Engineer: An arginine on a target loop has acidic, amide and aromatic side chains of the binder gathered around it. It belongs to NrdI from Weissella, the class Ib ribonucleoside-diphosphate reductase assembly flavoprotein.

The target sequence is: MMPLNLLYISISGNTRSFIDKLTTFADEQGQLSFEPIEVSDASPDIITNSPFFVFVPTYLDGGNGIGNGIIEIMTDALREQLEIPENAKNLIGIIGSGNKNFNAQYILTARRYAVDFNAPLIANYELRGTQSDVERVYQAINQRFYEYNH

The starting minibinder, 73 residues long, is: QFMPDVSLEELEEIIRKAEAELAKAEAAGDEDEAEDIRSALAFGQKIYRNYESYGSYAPSLMKHAYAHLRQFL

Folding the sequences together gives this model.
């Protein structure tokens, strides 16, 4: 079986650190293997031809936070990749990362992706994550990929 | 307000504290931790040095950078 693609953007290194740990854990399990694909503002269109997962961190600007428009900052390049029709068709799960100190805004970007791209938000974690988070997210990906194929 | 505003002085201070944590990780040979701290420092230092370039987004970016550096303290 070919590796599962993990499409992501990493602004402060938290997401890259998590995915490195996740990929190592997957190799140790001997079932799934992952191919991380990092997106940046310099990235060309990246066309996935197979089912993939996306990891999106949360960076927001929202005035005073009361009844206003909350906008995503720093991560537009990842959203633009998912807007490519071939990628939208192959997105099978979303993993959101954030910081619970932002309360109602926790993982808002990932929650919006789930609505906008009609794909399930399957897991979440804070900042760079813990090893327990890595193992839990691995199981969520494994279960979602099984359900997708059956 | 759920996340308090962060001043440039507060961002500068947490950068200095994280630089000390990087030195500890390097001395301990903890290369994974050191790389994580370097990445968070690069983000925080970029925001600090280029504050005026981010316009109205700068306060929000400082809150994120502060929170990401704080995870190492």
């Amino acid at each position: 079986m070919m590796p599962l693609n993990l499409l992501y953007i990493s602004i402060s290194g938290n997401t890259r650190s998590f995915i490195d740990k996740l990929t190592t854990f997957a190799d140790e399990q001997g079932q799934l293997s992952f191919e991380p694909i990092e997106v940046s503002d310099a990235s060309p269109d990246i066309i996935t031809n197979s089912p993939f997962f996306v990891f999106v961190p949360t960076y927001l600007d929202g005035g005073n936070g009361i009844g206003n428009g909350i906008i995503e900052i720093m991560t537009d390049a990842l959203r633009e990749q998912l807007e490519i029709p071939e990628n939208a068709k192959n997105l099978i799960g979303i993993i959101g990362s954030g910081n619970k100190n932002f309360n109602a805004q926790y993982i808002l970007t990932a929650r919006r992706y789930a609505v906008d791209f009609n794909a399930p938000l399957i897991a979440n974690y804070e900042l760079r994550g813990t090893q327990s988070d890595v193992e839990r997210v691995y199981q969520a990906i494994n279960q979602r990929f099984y359900e997708y194929n059956h | 307000q759920f996340m308090p505003d962060v001043s440039l002085e507060e961002l500068e201070e947490i950068i200095r504290k994280a630089e000390a944590e990087l030195a500890k990780a390097e001395a301990a040979g903890d290369e994974d931790e050191a790389e994580d701290i370097r990445s968070a420092l690069a983000f925080g230092q970029k925001i600090y040095r280029n504050y005026e370039s981010y316009g109205s987004y700068a306060p929000s970016l400082m809150k994120h950078a502060y929170a990401h550096l704080r995870q190492f303290l």

How does it sit?

Analyst: Its second and third helices lie against that arginine, Arg128, and the target loops around Ser12, Tyr59 and Phe102. All structures and binding effects here are model predictions, and experiments might show something different.

Engineer: Take D36E+S39N+Q71E. Binder Asp36 bonds to target Ser17 and Arg128, Ser39 grazes the Gly13 region, and Gln71 engages Asn14, Leu127 and Arg128.

Analyst: The mutant is predicted to impair binding severely. No reliable pose emerges, so the blame cannot be assigned to any one substitution.

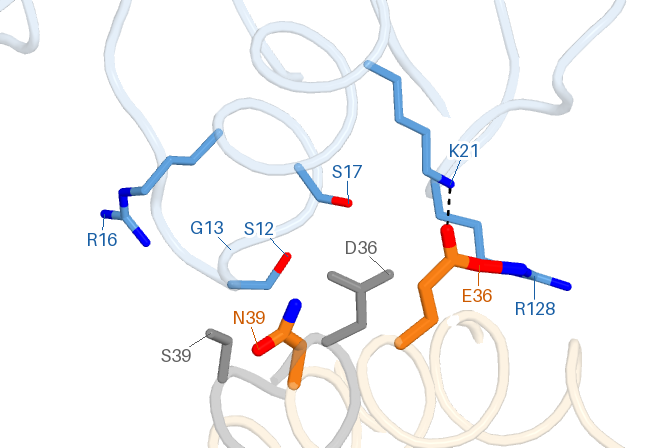
D36E and S39N near Ser12, Arg16, Ser17 and Arg128, with old side chains gray, new ones orange and target residues blue. Here and below, any dashes link polar atoms that lie close in one sampled model; the text goes by what most predictions agree on, which may be fewer bonds.

Engineer: What about Q71S alone, shortening the glutamine that spans target Asn14, Leu127 and Arg128?

Analyst: It is predicted to weaken binding. Serine hydrogen-bonds only to Arg128, and binder Glu33 and Asp36 lose their salt bridges to that arginine. Glutamine's reach probably helps organize this corner.

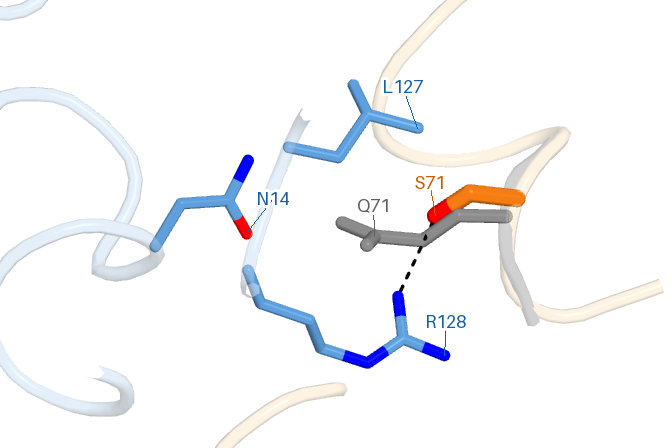
Q71S with target Asn14, Leu127 and Arg128.

Engineer: And S60D? Binder Ser60 rests against target Asp61 and hydrogen-bonds to it.

Analyst: That is predicted to be strongly deleterious. The complex has no dependable pose, plausibly because a carboxylate now faces another carboxylate.

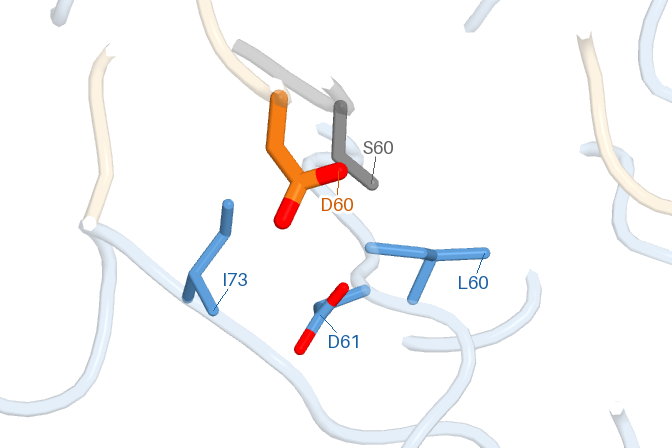
S60D with target Leu60, Asp61 and Ile73.

Engineer: How does S39D fare? The serine only brushes target Ser12, Gly13 and Arg16.

Analyst: It is predicted to improve binding and becomes the current lead. Asp39 sits against Gly13 and forms a salt bridge with Arg16. That charge pairing seems to outweigh a lost contact between binder Phe2 and target Asn103.

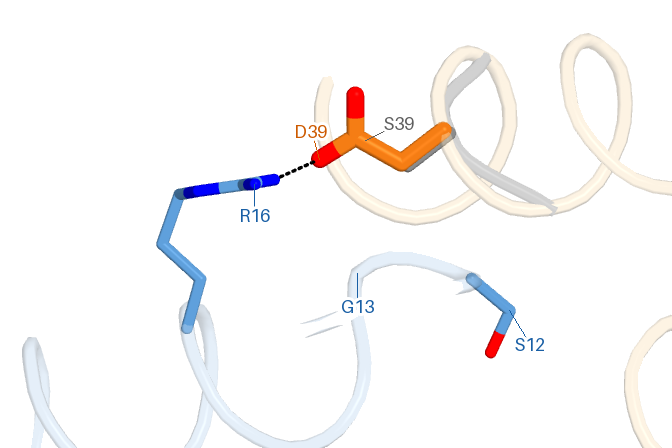
S39D with target Ser12, Gly13 and Arg16.

Engineer: Next door is A40N. The alanine has a backbone-to-backbone hydrogen bond with target Ser12.

Analyst: This is predicted to strengthen binding, so it joins S39D in the current lead. Asn40 keeps that bond and adds others to the Ser12 backbone and Asn14, while binder His68 trades packing against Ser12 for Leu127. An amide may suit this polar loop.

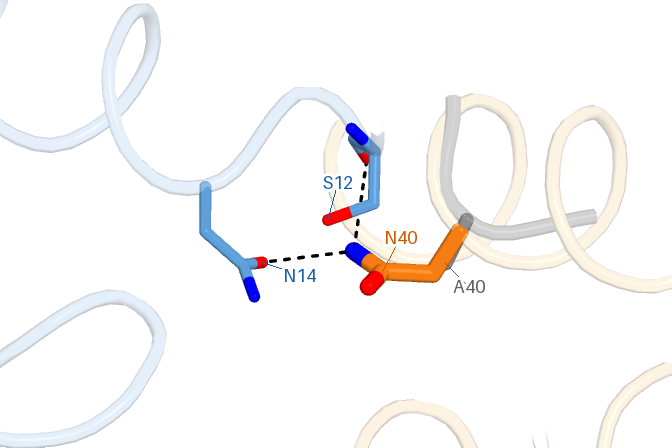
A40N with target Ser12 and Asn14.

Engineer: Consider E33N+D39R+Y57R. Binder Glu33 pairs with target Arg128, Asp39 pairs with Arg16, and Tyr57 lies against Asp61 and Ile73.

Analyst: Together they are predicted to weaken binding greatly. Asn33 has a hydrogen bond in place of the salt bridge, Arg39 brings positive charge close to Arg16, and Arg57 keeps only Ile73. Binder Asn40 also releases the Ser12 backbone. Repulsion is a likely contributor, though it isn't isolated.

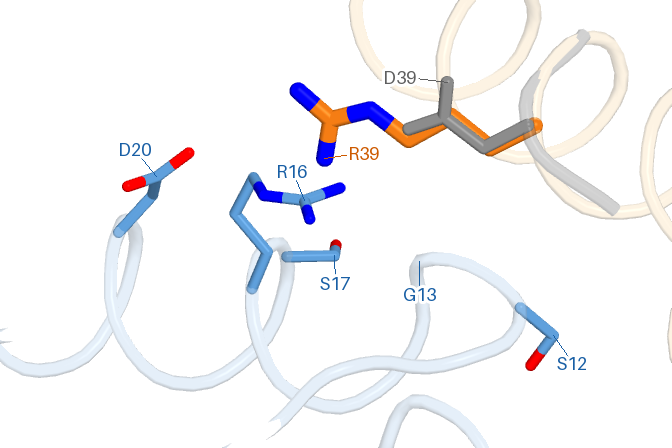
D39R with target Gly13, Arg16, Ser17 and Asp20.

Engineer: What of Y57K+H68D+R70K? Binder Tyr57 touches target Asp61 and Ile73, His68 bonds to Ser12 and lies against Tyr59 and Leu127, and Arg70 skims Asn101.

Analyst: The combination is predicted to be beneficial, and all three enter the current lead. Asp68 hydrogen-bonds to Ser12, Asn14 and Tyr59, Lys57 keeps Ile73, and Lys70 has no lasting partner. Binder Asn40 and Ala67 also settle against Ser12 and Phe102, respectively. The new polar network could explain the gain, but credit belongs to the set.

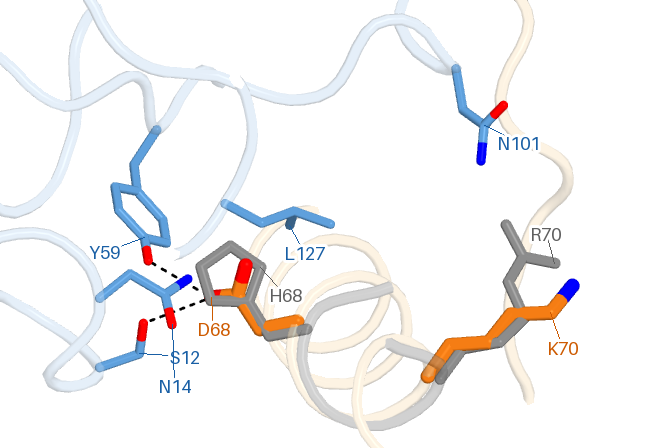
H68D and R70K with target Ser12, Asn14, Tyr59 and Asn101.

Engineer: Then N40D, where the asparagine bonds to target Ser12 and Asn14?

Analyst: Binding is predicted to weaken sharply. Asp40 still holds Ser12 but loses Asn14, and binder Asp68 no longer nestles against Ser12. Those changes look small for such an effect. I suspect charge crowding with the binder's Asp36, Asp39 and Asp68.

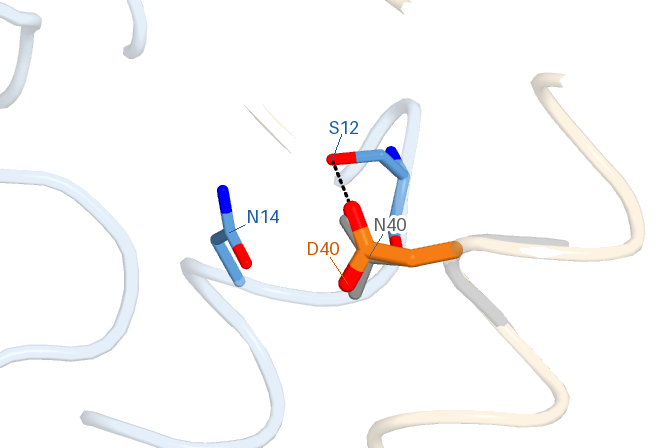
N40D with target Ser12 and Asn14.

Engineer: What happens with D68A, at the aspartate linking target Ser12, Asn14 and Tyr59?

Analyst: It is predicted to impair binding. Alanine makes no persistent contact, the salt bridge from binder Asp39 to Arg16 disappears, and Asn40 and Ala67 lose packing. Asp68 appears to steady its neighbors as well as making its own bonds.

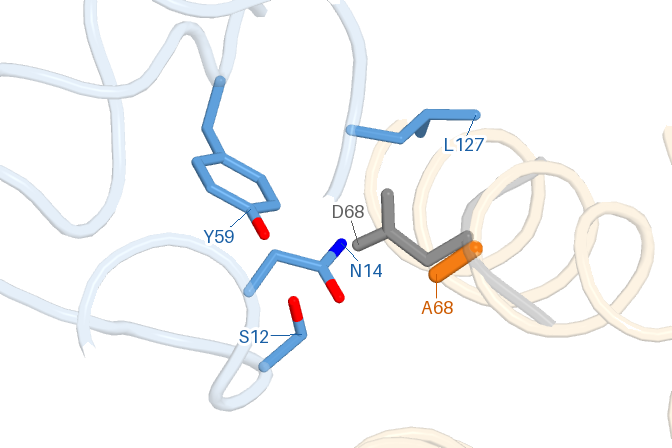
D68A with target Ser12, Asn14, Tyr59 and Leu127.

Engineer: Near the binder's N-terminus, Phe2 has only glancing contact with target Asn101 and Asn103. What does F2Q do?

Analyst: It is predicted to be neutral, and the current lead stands. Glutamine just grazes Asn103, so the ring was probably contributing little.

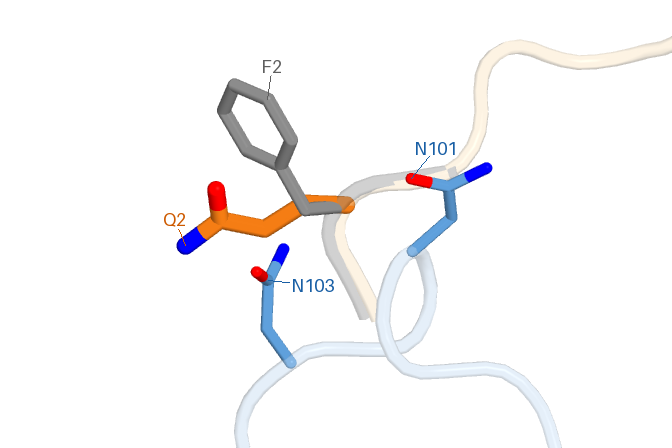
F2Q with target Asn101 and Asn103.

Engineer: And K57H? The lysine leans on target Ile73.

Analyst: Predicted binding is about the same, so lysine stays. Histidine keeps Ile73 and adds packing and a hydrogen bond with target Asp61. Those extra contacts bring no clear benefit, suggesting a tolerant position.

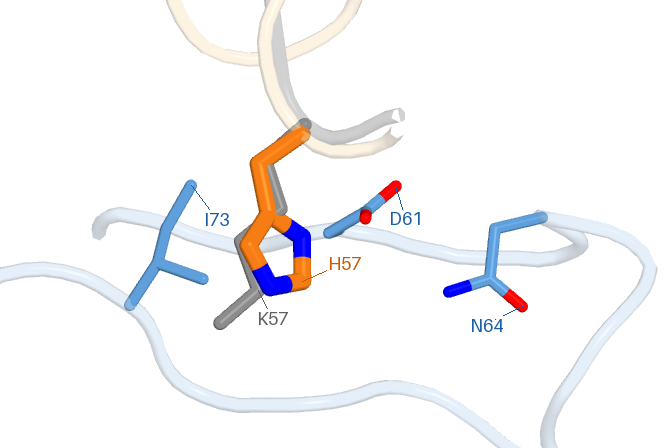
K57H with target Asp61, Asn64 and Ile73.

Engineer: D68I puts a hydrophobic side chain where aspartate bonds to target Ser12, Asn14 and Tyr59. The result?

Analyst: The substitution is predicted to be deleterious. Isoleucine fits against Ser12 and Tyr59 but cannot supply the hydrogen bonds. Binder Asp39 loses Gly13 and Arg16, and Asn40 loses a bond to the Ser12 backbone, although Phe2 picks up target Asn64. Taken with alanine, this suggests the spot needs polar bonding more than bulk.

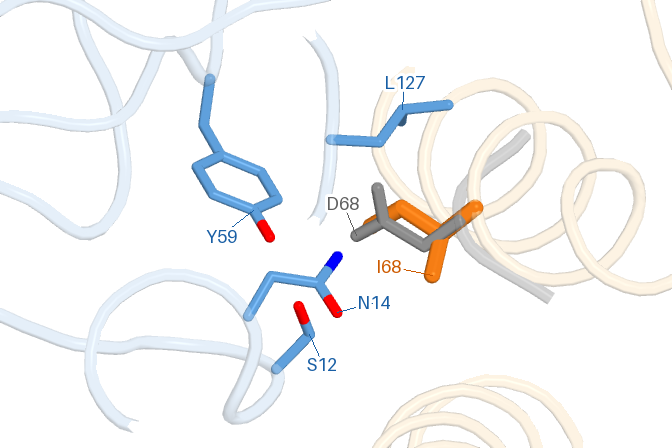
D68I with target Ser12, Asn14, Tyr59 and Leu127.

Engineer: How about Q71T? Binder Gln71 bonds to target Asn14 and Arg128 and lies along Leu127 and Arg128.

Analyst: It is predicted to impair binding badly. There is no trustworthy pose to inspect. Like serine, threonine is probably too short to span those partners, and its branching may also strain the helix.

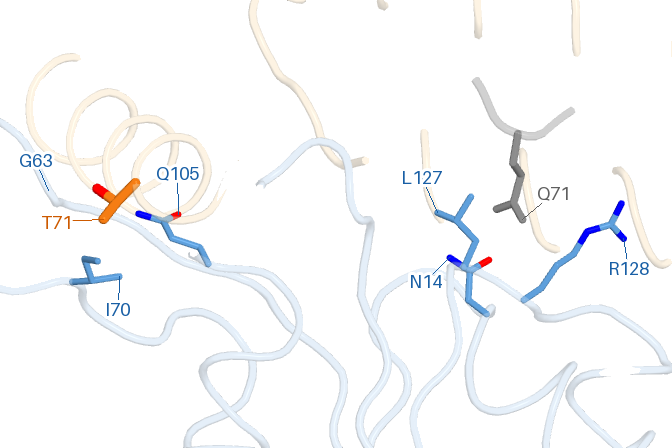
Q71T laid onto the earlier design's pose, with target Asn14, Leu127 and Arg128.

Engineer: N40A restores the starting residue where asparagine engages target Ser12 and Asn14. What follows?

Analyst: The reversal is predicted to be neutral, and Asn40 is retained. Only the backbone-to-backbone bond with Ser12 remains. Asparagine's earlier advantage may be redundant now that binder Asp68 reaches both partners. It also suggests that N40D suffers from its charge rather than from losing Asn14.

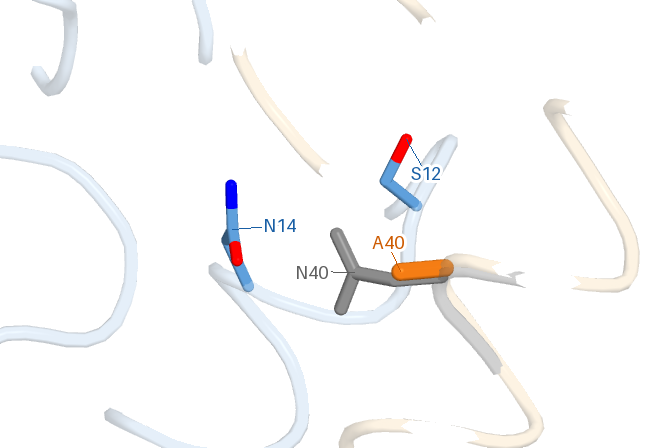
N40A with target Ser12 and Asn14.

Engineer: Now M3Q+S60A+F72M. Binder Met3 touches target Phe102, Ser60 bonds to Asp61, and Phe72 lies against Arg128.

Analyst: This mutant is predicted to be highly deleterious. Its placement is too uncertain to read contacts from. Three separate patches change at once, and their effects can't be untangled.

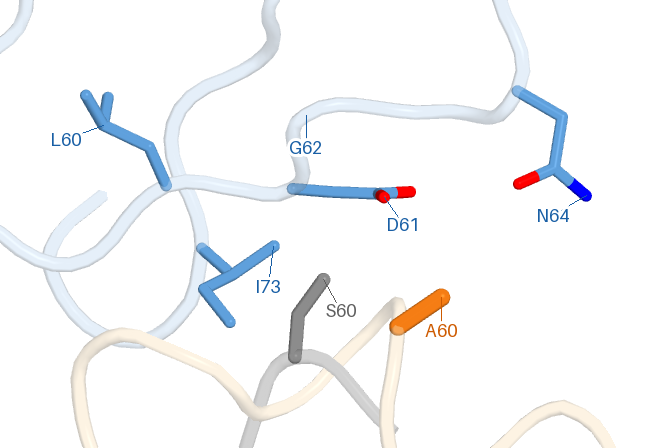
S60A with target Leu60, Asp61, Gly62 and Ile73.

Engineer: What about D39A+F43V+H64Q? Binder Asp39 holds target Gly13 and Arg16, and Phe43 covers Ile11, Ser12 and Tyr59. His64 contacts Tyr59 and Phe102 and bonds to the Leu60 backbone.

Analyst: These are predicted to weaken binding substantially. Ala39 has no salt bridge, Val43 scarcely reaches Ile11 and Ser12, and Gln64 keeps the aromatic neighbors but loses the backbone bond. Binder Phe2 gains target Gln105, apparently little compensation. Any of the losses could matter.

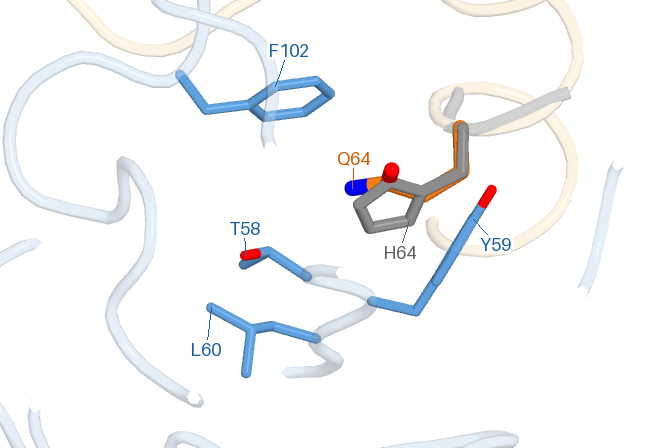
H64Q with target Thr58, Tyr59, Leu60 and Phe102.

Engineer: And A67S, where the binder's methyl group meets target Phe102?

Analyst: It is predicted to leave binding essentially unchanged, so alanine remains. Serine lightly brushes Asn99, Phe102 and Leu127 without hydrogen bonding. Either small residue seems acceptable.

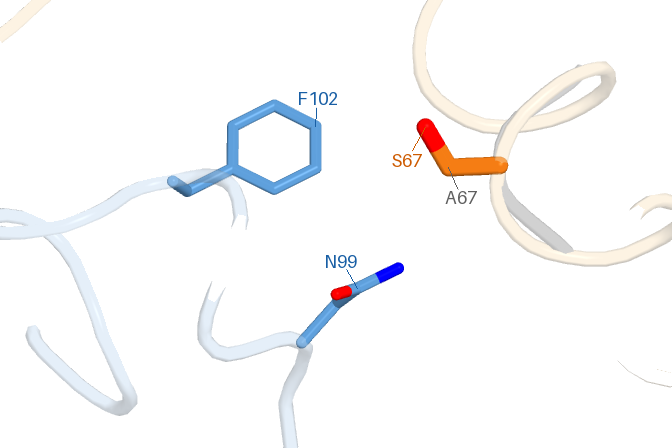
A67S with target Asn99 and Phe102.

Engineer: Binder Leu61 rests on target Ile73 and Met74. What does L61P do?

Analyst: It is predicted to impair binding heavily. Proline keeps only Ile73 and the binder shifts, breaking the Asp39 salt bridge to Arg16 and the Asn40 bonds to the Ser12 backbone. Proline probably distorts the third helix while also covering less hydrophobic surface.

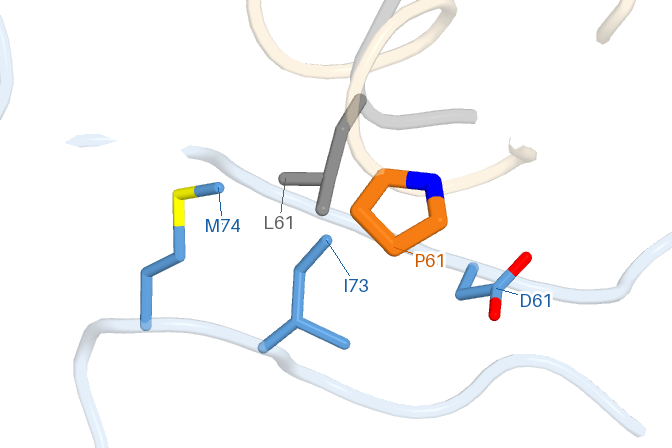
L61P with target Asp61, Ile73 and Met74.

Engineer: And D39H, at the aspartate that contacts target Gly13 and pairs with Arg16?

Analyst: That is predicted to weaken binding. In a shifted pose, histidine bonds to Ser12 and Asn14 and touches Gly13 and Arg128, while the third helix gains contacts with target Asn99 and Phe102. But the Arg16 pairing goes, as do the binder's links from Glu33 to Arg128, Asp36 to Ser17 and Asn40 to the Ser12 backbone. The new contacts apparently don't repay those losses.

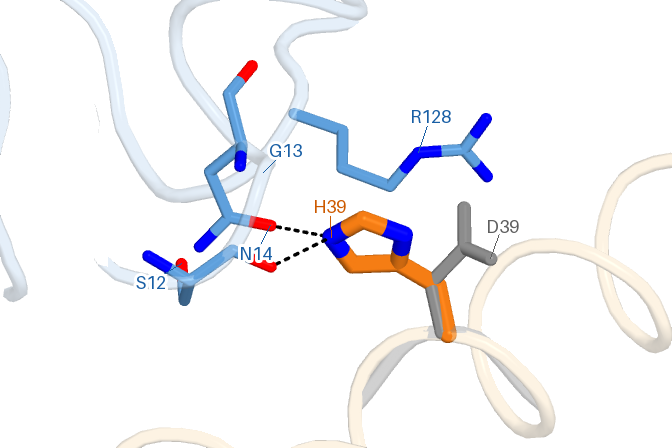
D39H with target Ser12, Gly13, Asn14 and Arg128, the old binder laid onto the new pose.

Engineer: Which design comes out best overall?

Analyst: The one carrying S39D+A40N+Y57K+H68D+R70K. It is predicted to bind far better than the start, with a confidently modelled interface.

Its sequence is: QFMPDVSLEELEEIIRKAEAELAKAEAAGDEDEAEDIRDNLAFGQKIYRNYESYGSKAPSLMKHAYADLKQFL

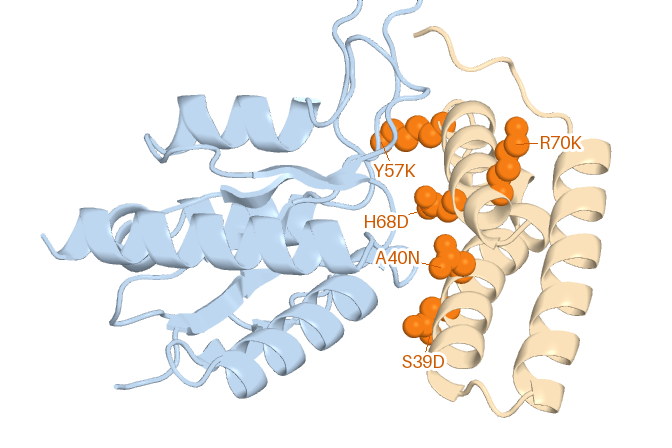
The final complex, with the target pale blue, the binder pale orange and side chains that differ from the start as orange spheres.

Engineer: So what does this target want from a binder?

Analyst: The predictions favor acidic side chains facing its arginines: Asp39 for target Arg16, and Glu33 and Asp36 for Arg128. They favor Asp68 bonding to target Ser12, Asn14 and Tyr59, and the long amide of Gln71 spanning Asn14 and Arg128. Binder Ser60 suits target Asp61, and Leu61 suits Ile73 and Met74. The binder's Phe43 and His64 flank Tyr59, and Phe72 covers Arg128, though these three are only varied in combinations.

Binder positions 2, 57 and 67 tolerate the alternatives tried, and position 40 accepts asparagine or alanine. The predictions argue against acids at 40 or 60, short side chains at 71, nonpolar ones at 68, proline at 61, and giving up the negative charge at 39.